Target, a bacterial Rieske (2Fe-2S) protein: MFSHTGKLMAGARKFKVCSESELAEGSVRTLKIFARQIAVYKIGGAIHAMDGLCKHMNAPLATTGKIKGTKLICSWHGWEYDILTGECLNHSGIALRHYPVIIENGEIFVEFELNT

Starting binder, a nanobody (VHH): QVQLVESGGGSVQAGGSLRLSCAASGSTIINYLMGWYRQAPGKQRELVAAIYPSGGTVYADFVKGRFTISRDNAKNTVYLQMNSLKPEDTAVYYCKAILMNVRYNVPLEKYWGQGTQVTVSS

Structure prediction before any mutation:
Amino acid sequence: MFSHTGKLMAGARKFKVCSESELAEGSVRTLKIFARQIAVYKIGGAIHAMDGLCKHMNAPLATTGKIKGTKLICSWHGWEYDILTGECLNHSGIALRHYPVIIENGEIFVEFELNT
Amino acid sequence: QVQLVESGGGSVQAGGSLRLSCAASGSTIINYLMGWYRQAPGKQRELVAAIYPSGGTVYADFVKGRFTISRDNAKNTVYLQMNSLKPEDTAVYYCKAILMNVRYNVPLEKYWGQGTQVTVSS
């Protein structure tokens, strides 16, 4: 199951997002766990998981953001993020965190520690 | 640990073509997400195109089918074929390598090249 580099993180939990077939190219899903939101995207055939709230005013990026080519654009105040790195393009020093994506039997999971 | 050297930049008339190359050393690029970024004067650096280890590609909207990213793992090199160039394509073009955890699609290490100037005159 895991890569030759070993397990991900001690204390991490695996959370189901959806099936692979349910996530089309250029589309997004939200994973909500308590107050935390994680946005899951399919871009260039690859699945990314990043912080789901815009760093400006906590706009929910899965519903208020748009993927345009290589950018994720928050519709509230126009904050733009590089879809590969999560780095904010128009406000330096700000970035969306990436989370591990796990695909098992055609199902997409995201892993993270609840207390971090 | 990875060093990236861009080449192929220069001056060209509008409508012309250039092919940029990014030669990598210090590690094979087979597990790297490779990208071309550009920065025009007074603007933020922006992603132009990227190619995953799988061969999947992503292009910025402004590319509009004019550029093609490709990789040659045997030569440890990534290319950007730039056709139908416009004055607004004038920028310094940077190669970026992002080491990906292949299993979990999480970026581990990031490396930049020094950049190559592309100037498109009208």

The site combines target strand residues, including Ile43, Ala46 to His48, Asp82 and Val101, with loop residues such as Gly44, Thr70, Leu84, His98 and Pro100. The binder's CDR2 lies against Ile43 to His48, its CDR3 follows His98 to Ile102, and its framework meets Thr70, Asp82 and Leu84. Numbering is sequential along each chain rather than by an antibody scheme.

All structures and binding changes here are computational predictions, not observations. Each variant is built on the incumbent, the best design so far, and compared with it. Substitutions are always in the binder, and the residues they contact belong to the target.

The first variant combines I98V and N105S in CDR3, where Ile98 grazes target Thr85 and Asn105 hydrogen-bonds to the Ile47 backbone. It is probably a weaker binder than the starting design. Neither new residue keeps a steady contact, and binder Tyr52 loses its hydrogen bond to the target's Ile43 backbone. The lost bonds may explain the decline, though neither substitution can be blamed alone.

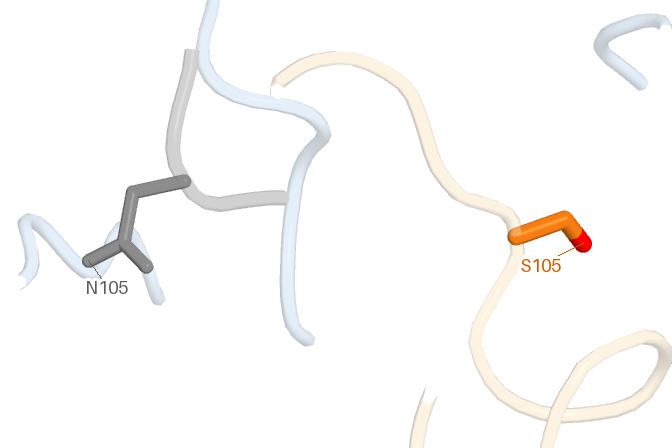
N105S, with no target residue near enough to draw; close-ups show old side chains in gray, new ones in orange and target residues in blue. Here and below, any dashes link polar atoms that lie close in one sampled model; a bond that most other predictions lack is treated as absent in the text.

Y52W and G56D in CDR2 come with P107W in CDR3. Tyr52 packs against target Gly44, Ala46 and His48, hydrogen-bonding to His48 and the Ile43 backbone. Gly56 brushes Gly44, and Pro107 rests on His98. Predicted affinity falls sharply. No reliable pose emerges, so it is only a guess that the bulky indoles fail to fit.

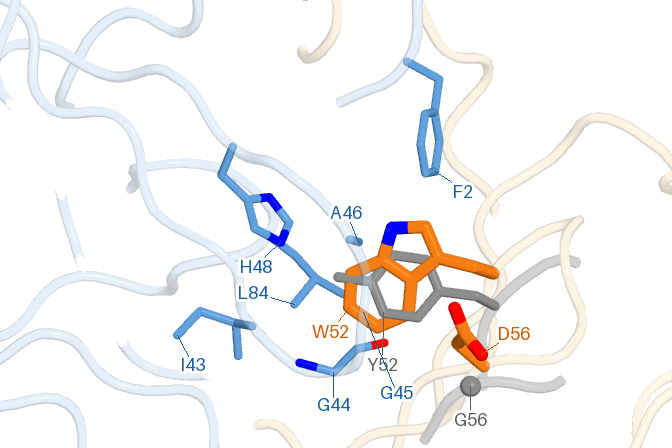
Y52W and G56D near target Ile43, Gly44, Ala46 and His48.

V58Y, Y104L and P107I alter both loops. Val58 packs on target Ile43 and Thr70, and Pro107 on His98. Tyr104 lies against Phe2, Leu8, Pro100 and Ile102, with a backbone hydrogen bond to Val101. The computed effect is strongly unfavorable. The binder has no dependable placement, and the cause cannot be traced to one position.

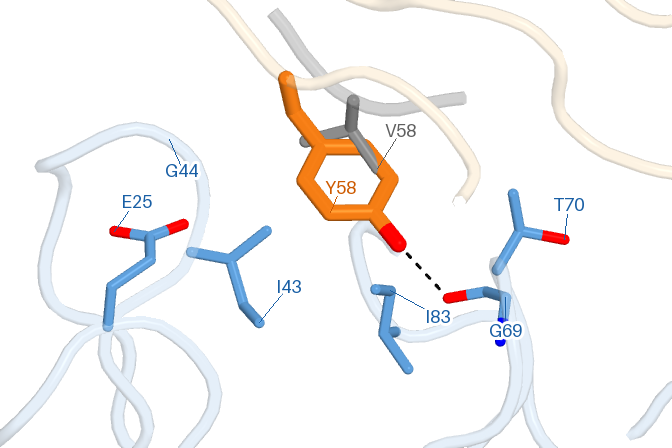
V58Y among target Ile43, Gly69, Thr70 and Ile83.

V58I adds a methyl group to the valine on target Ile43 and Thr70, while N105S shortens the asparagine bonded to Ile47. This variant probably binds about as well as the incumbent, which stays. Ile58 packs on Ile43, Ile83 and Leu84, and binder Tyr104 gains packing and a hydrogen bond at target Gly6. Ser105 only skims Ile47, His98 and Val101, so gains and losses may cancel.

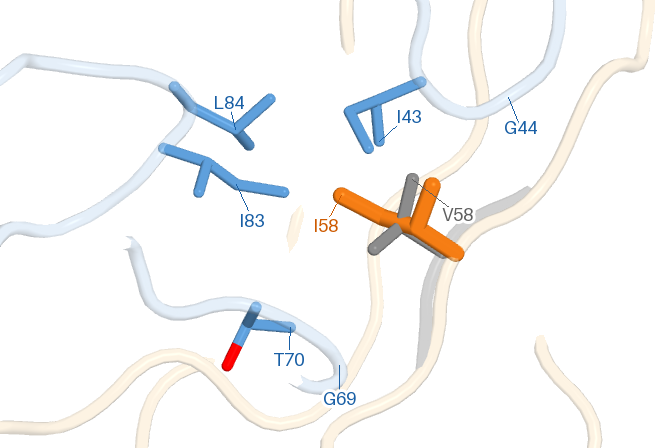
V58I with target Ile43, Thr70, Ile83 and Leu84.

Y52F removes the hydroxyl from the tyrosine at target Ile43 and His48. With it come R103Y, where arginine barely reaches Val101, and Y104L, which replaces the ring against Phe2, Leu8, Pro100 and Ile102. The prediction is a steep decline, with no convincing pose. Phenylalanine cannot make side-chain hydrogen bonds as Tyr52 does, which is one possible cause.

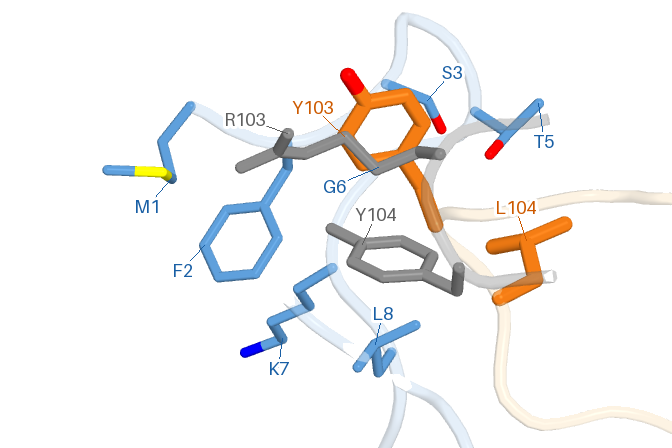
Y104L and R103Y near target Phe2, Gly6, Lys7 and Leu8.

Y104L, V106D and P107Y rework CDR3, where Tyr104 spans target Phe2, Leu8, Pro100 and Ile102, Val106 packs on Pro100, and Pro107 on His98. The modelled effect is favorable, and this variant becomes the incumbent. Tyr107 keeps the His98 packing and adds a hydrogen bond to His48. Leu104 just touches Pro100, and Asp106 has no steady partner. Binder Tyr52 loses its bond to target Ile43, and binder Val58 its packing on Ile43 and Thr70. Tyrosine's reach between the histidines is a plausible source of the gain, but it is not tested alone.

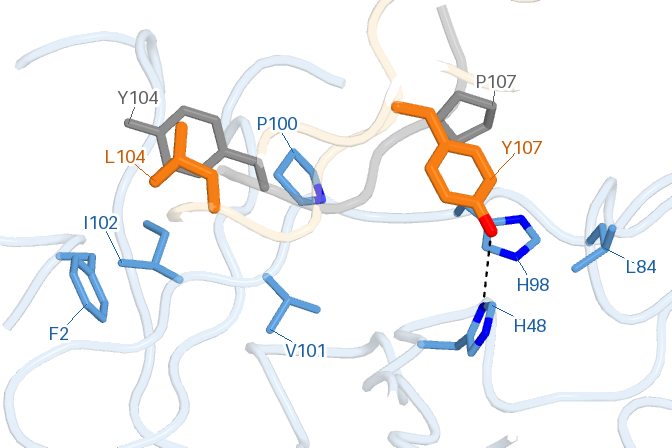
Y104L and P107Y with target His48, His98, Pro100 and Ile102.

Y52G removes the ring that covers target Ile43, Gly44, Ala46 and His48, and D106E lengthens an aspartate with no regular contact. This is probably a much weaker binder, and it finds no reliable pose. Losing the tyrosine's packing and His48 hydrogen bond seems a likelier cause than the conservative acid swap.

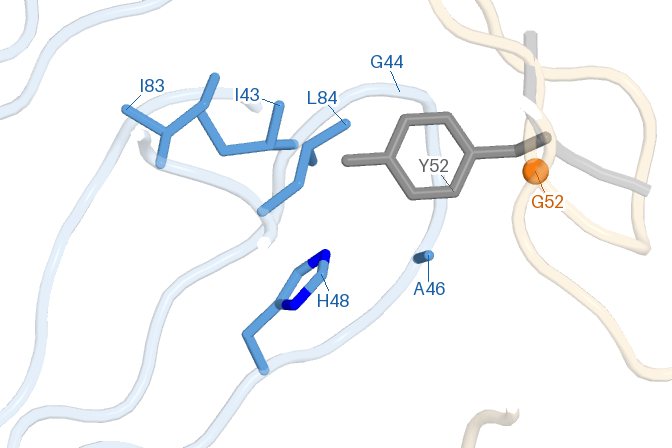
Y52G beside target Ile43, Gly44, Ala46 and His48.

T57Q changes a CDR2 threonine that grazes target Gly44, and Y107K replaces the tyrosine bridging His48 and His98. Predicted affinity declines. Neither new side chain settles on the target, although binder Met100 now packs on His48. A flexible, charged lysine may be a poor substitute for a ring against the histidines.

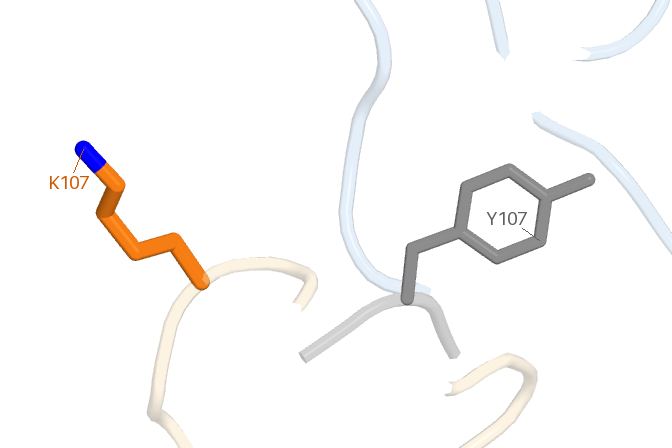
Y107K, with no target residue close enough to show.

Y52K, G56T and T57L all fall in CDR2. Tyr52 covers target Ile43, Gly44, Ala46 and His48, while Gly56 and Thr57 lightly touch Gly44. The computed effect is very unfavorable. With no trustworthy pose there are no new contacts to read, but lysine offers nothing like tyrosine's flat packing face.

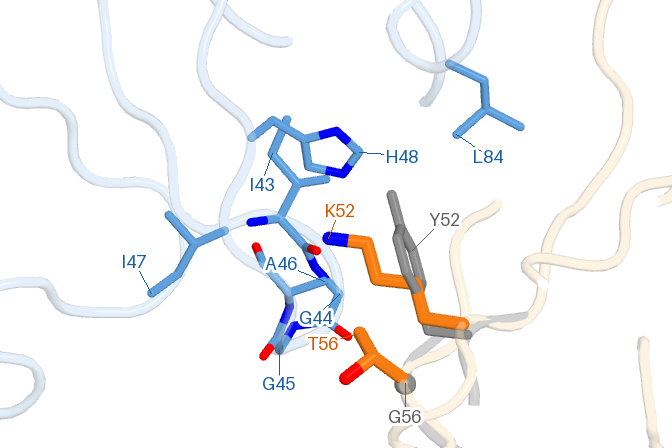
Y52K and G56T near target Ile43, Gly44, Ala46 and His48.

L33F in CDR1 and V58H in CDR2 put rings where Leu33 packs on target Leu84 and Val58 on Ile83. The variant probably binds far more weakly than the incumbent. The pose shifts, with Phe33 on Leu84 and Thr85, and His58 on Thr70 and Leu84. Binder Lys96 and Lys110 gain salt bridges to target Glu87, and binder Ile98 packs on Thr85. However, binder Tyr37 loses its packing on Asp82 and Tyr107 its packing on His98. The rings may be pushing the binder out of a better fit.

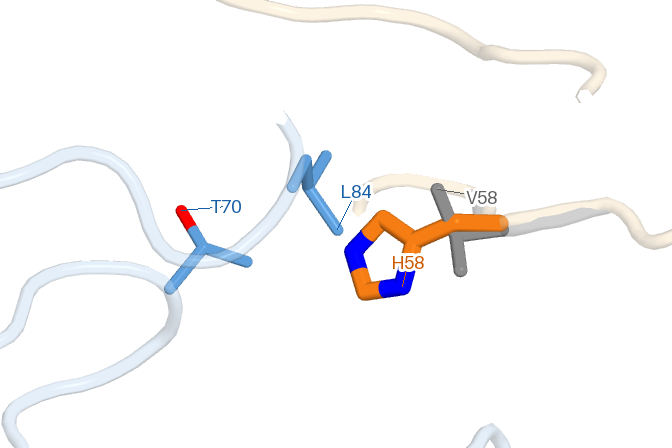
V58H against target Thr70 and Leu84.

L104R and N105S change adjacent CDR3 residues. Leu104 barely meets target Pro100, and Asn105 now has no steady contact. Predicted affinity improves, and both substitutions carry forward in the new incumbent. Arg104 only brushes Val101 and Ile102, but binder Ser105 and Arg103 form backbone hydrogen bonds with target Val101 and Ile103, respectively. Binder Met100 also packs on Ala46. The gain may come from CDR3 pairing with the target strand. Since N105S brought no gain in earlier combinations, context seems to matter.

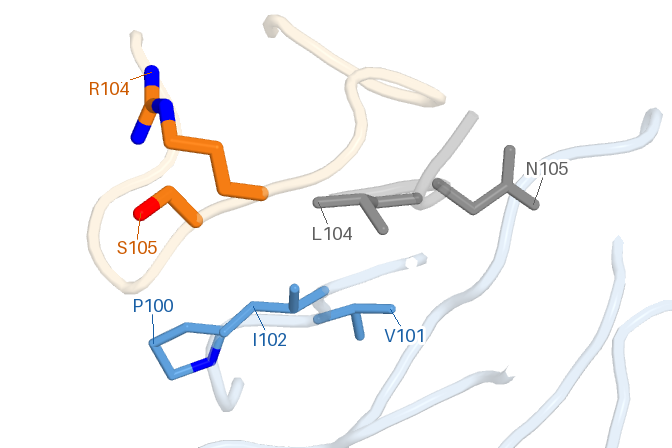
N105S and L104R along target Pro100, Val101 and Ile102.

S54V replaces a CDR2 serine hydrogen-bonded to the target's Gly44 backbone, and V102T alters a CDR3 valine with no stable contact. The modelled effect is unfavorable. Neither replacement holds a contact, and binder Met100 comes off target Ala46. Valine has no hydroxyl to offer the backbone, which may account for part of the loss.

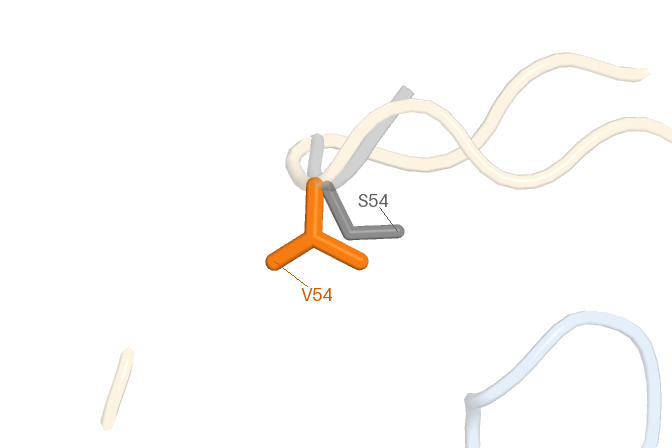
S54V, with no target residue within drawing range.

G56M and V58I enlarge CDR2 residues. Gly56 has no steady contact, and Val58 only skims target Ile43, Gly69, Thr70 and Ile83. This variant is probably the stronger binder and takes over as the incumbent. Met56 packs on Ile43 and Gly44, and Ile58 on Gly69, Thr70 and Ile83. Binder Ser105 gains a hydrogen bond to the target's Ile47 backbone, while binder Asp61 loses its packing on Lys68. The added nonpolar bulk appears to fill loose space, though the credit cannot be divided.

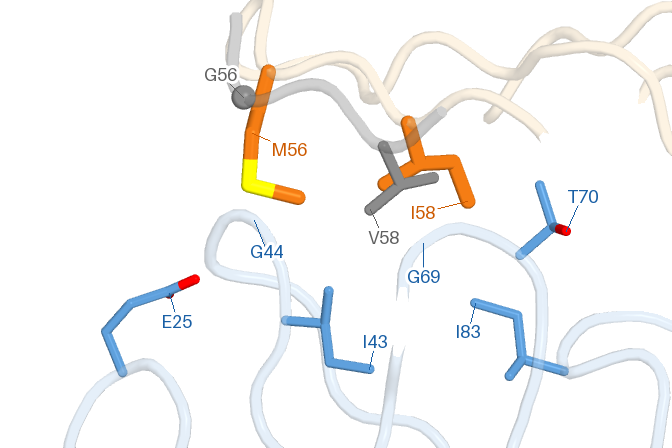
G56M and V58I with target Ile43, Gly44, Gly69, Thr70 and Ile83.

I58V, S105N and D106V restore starting residues. Ile58 packs on target Gly69, Thr70 and Ile83, Ser105 bonds to the backbones of Ile47 and Val101, and Asp106 grazes Pro100. Predicted affinity drops. Val58 barely reaches its neighbors, Asn105 keeps only the Val101 bond, and Val106 has no steady contact. Looser packing and the missing Ile47 bond could both contribute.

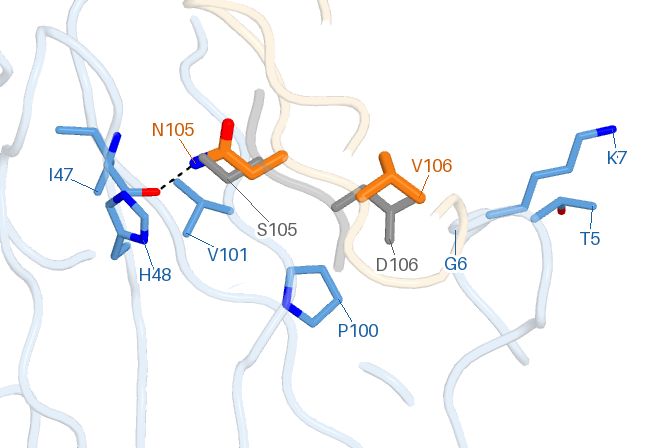
S105N and D106V near target Ile47, His48, Pro100 and Val101.

N101F and R104F put aromatic rings in CDR3, where Asn101 lightly touches target Ala46 and Arg104 brushes Val101 and Ile102. The computed effect is strongly unfavorable. Phe101 finds no steady partner, and Phe104 packs on Lys7 and Leu8. Binder Arg103 loses its bond to target Ile103, and Ser105 its bonds to Ile47 and Val101. The new packing seems to come at the cost of the strand pairing.

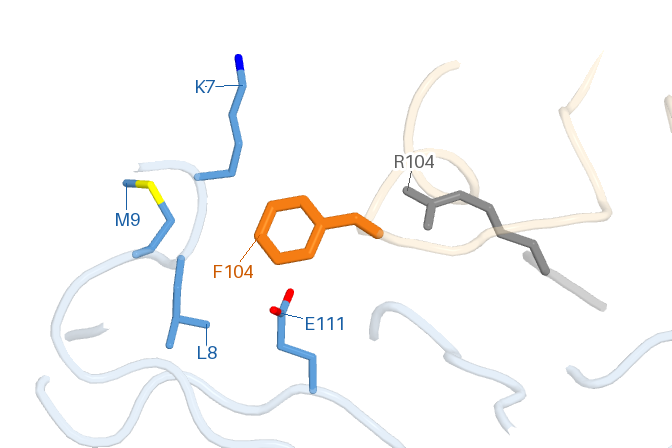
R104F near target Lys7, Leu8 and Met9.

N101D puts a charge on the residue grazing target Ala46, and Y107P replaces the tyrosine on His48 and His98. The variant is probably as good a binder as the incumbent, which is retained. Asp101 makes no steady contact. Pro107 lacks the His48 bond but packs along His98, Tyr99 and Pro100, which may compensate.

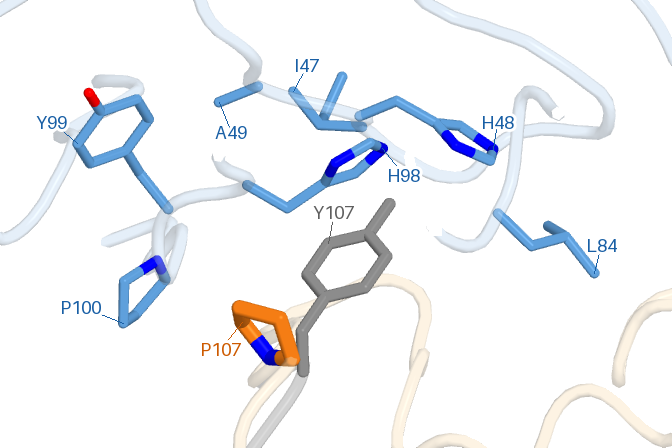
Y107P with target His48, His98, Tyr99 and Pro100.

Y52R, R103H and S105I affect both loops. Tyr52 sits on target Ile43, Gly44, Ala46 and His48. Arg103 forms a salt bridge with Glu20, and both packs on Ile103 and pairs with its backbone. Ser105 bonds to Ile47 and Val101. Predicted affinity falls steeply, and no credible pose remains. Disturbing the CDR2 anchor and the CDR3 pairing together may be too much.

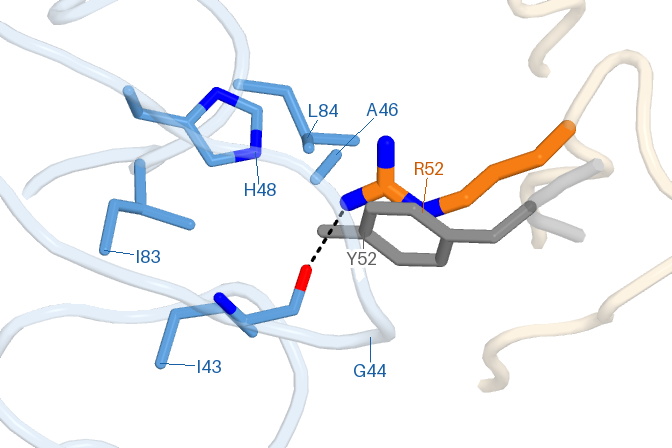
Y52R beside target Ile43, Gly44, Ala46 and His48.

S105N, D106V and Y107P return a CDR3 stretch to its starting sequence. Ser105 bonds to target Ile47 and Val101, Asp106 skims Pro100, and Tyr107 bridges His48 and His98. The modelled effect is highly unfavorable. Asn105 packs on Ile102 without either bond, Val106 grazes Val101 and Ile102, and Pro107 barely meets Pro100. Binder Leu108 moves onto target Pro100, and binder Met100 leaves Ala46. The loop appears to slip out of register, suggesting that proline at 107 is tolerated only with suitable neighbors.

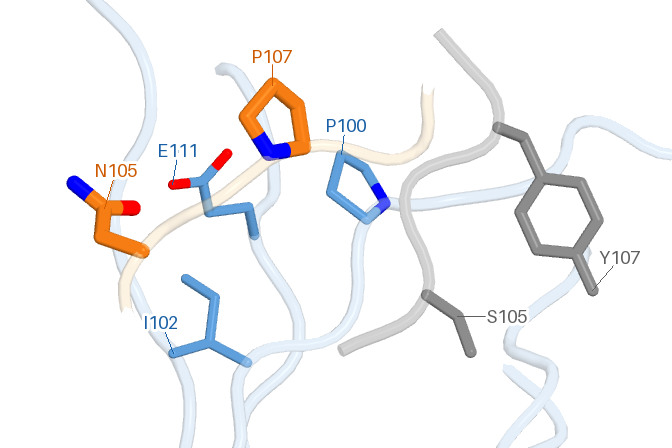
S105N and Y107P near target Pro100 and Ile102.

The best design overall carries G56M, V58I, Y104R, N105S, V106D and P107Y. It is predicted to bind far better than the starting nanobody, with a confidently modelled interface.

Final sequence: QVQLVESGGGSVQAGGSLRLSCAASGSTIINYLMGWYRQAPGKQRELVAAIYPSGMTIYADFVKGRFTISRDNAKNTVYLQMNSLKPEDTAVYYCKAILMNVRRSDYLEKYWGQGTQVTVSS

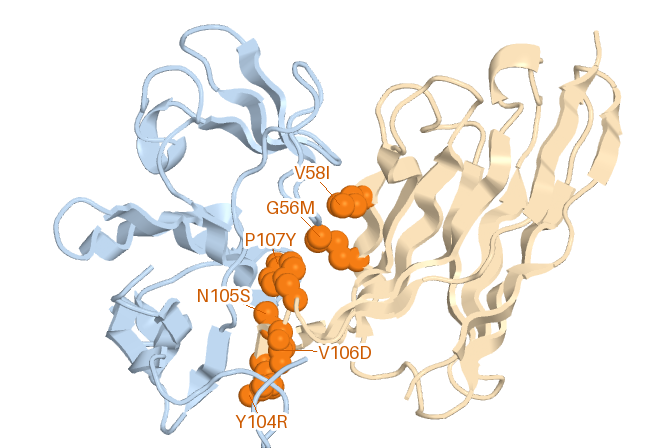
The final complex, with the target pale blue, the binder pale orange and side chains that differ from the start as orange spheres.

For this target, the predictions favor a CDR2 anchored by Tyr52, which packs on target Ile43, Gly44, Ala46 and His48 and hydrogen-bonds to His48. Every variant replacing it loses a reliable pose, though each also carries other substitutions. Nearby, they favor serine at 54 for the Gly44 backbone, methionine at 56 over Ile43 and Gly44, and isoleucine at 58 against Gly69, Thr70 and Ile83.

In CDR3, they favor backbone pairing with target Val101 and Ile103. In the best design, binder Arg103 also reaches Glu20, the small, polar Ser105 bonds to Ile47, and Met100 covers Ala46 and His48. Position 107 suits a ring against His98, either tyrosine, which also bonds to His48, or proline in some contexts. Binder Arg104 and Asp106 touch little and may act through loop shape. Binder Leu33, Leu47 and Ile98 supply nonpolar packing around target Leu84, while framework Tyr37 and Asp61 meet target Asp82 and Lys68.

The changes to avoid, judged only in combination, are replacing Tyr52, aromatic rings at 58, valine at 54, lysine at 107, and phenylalanines at 101 and 104. New contacts do not appear to help when they displace the pose or break the CDR3 backbone pairing.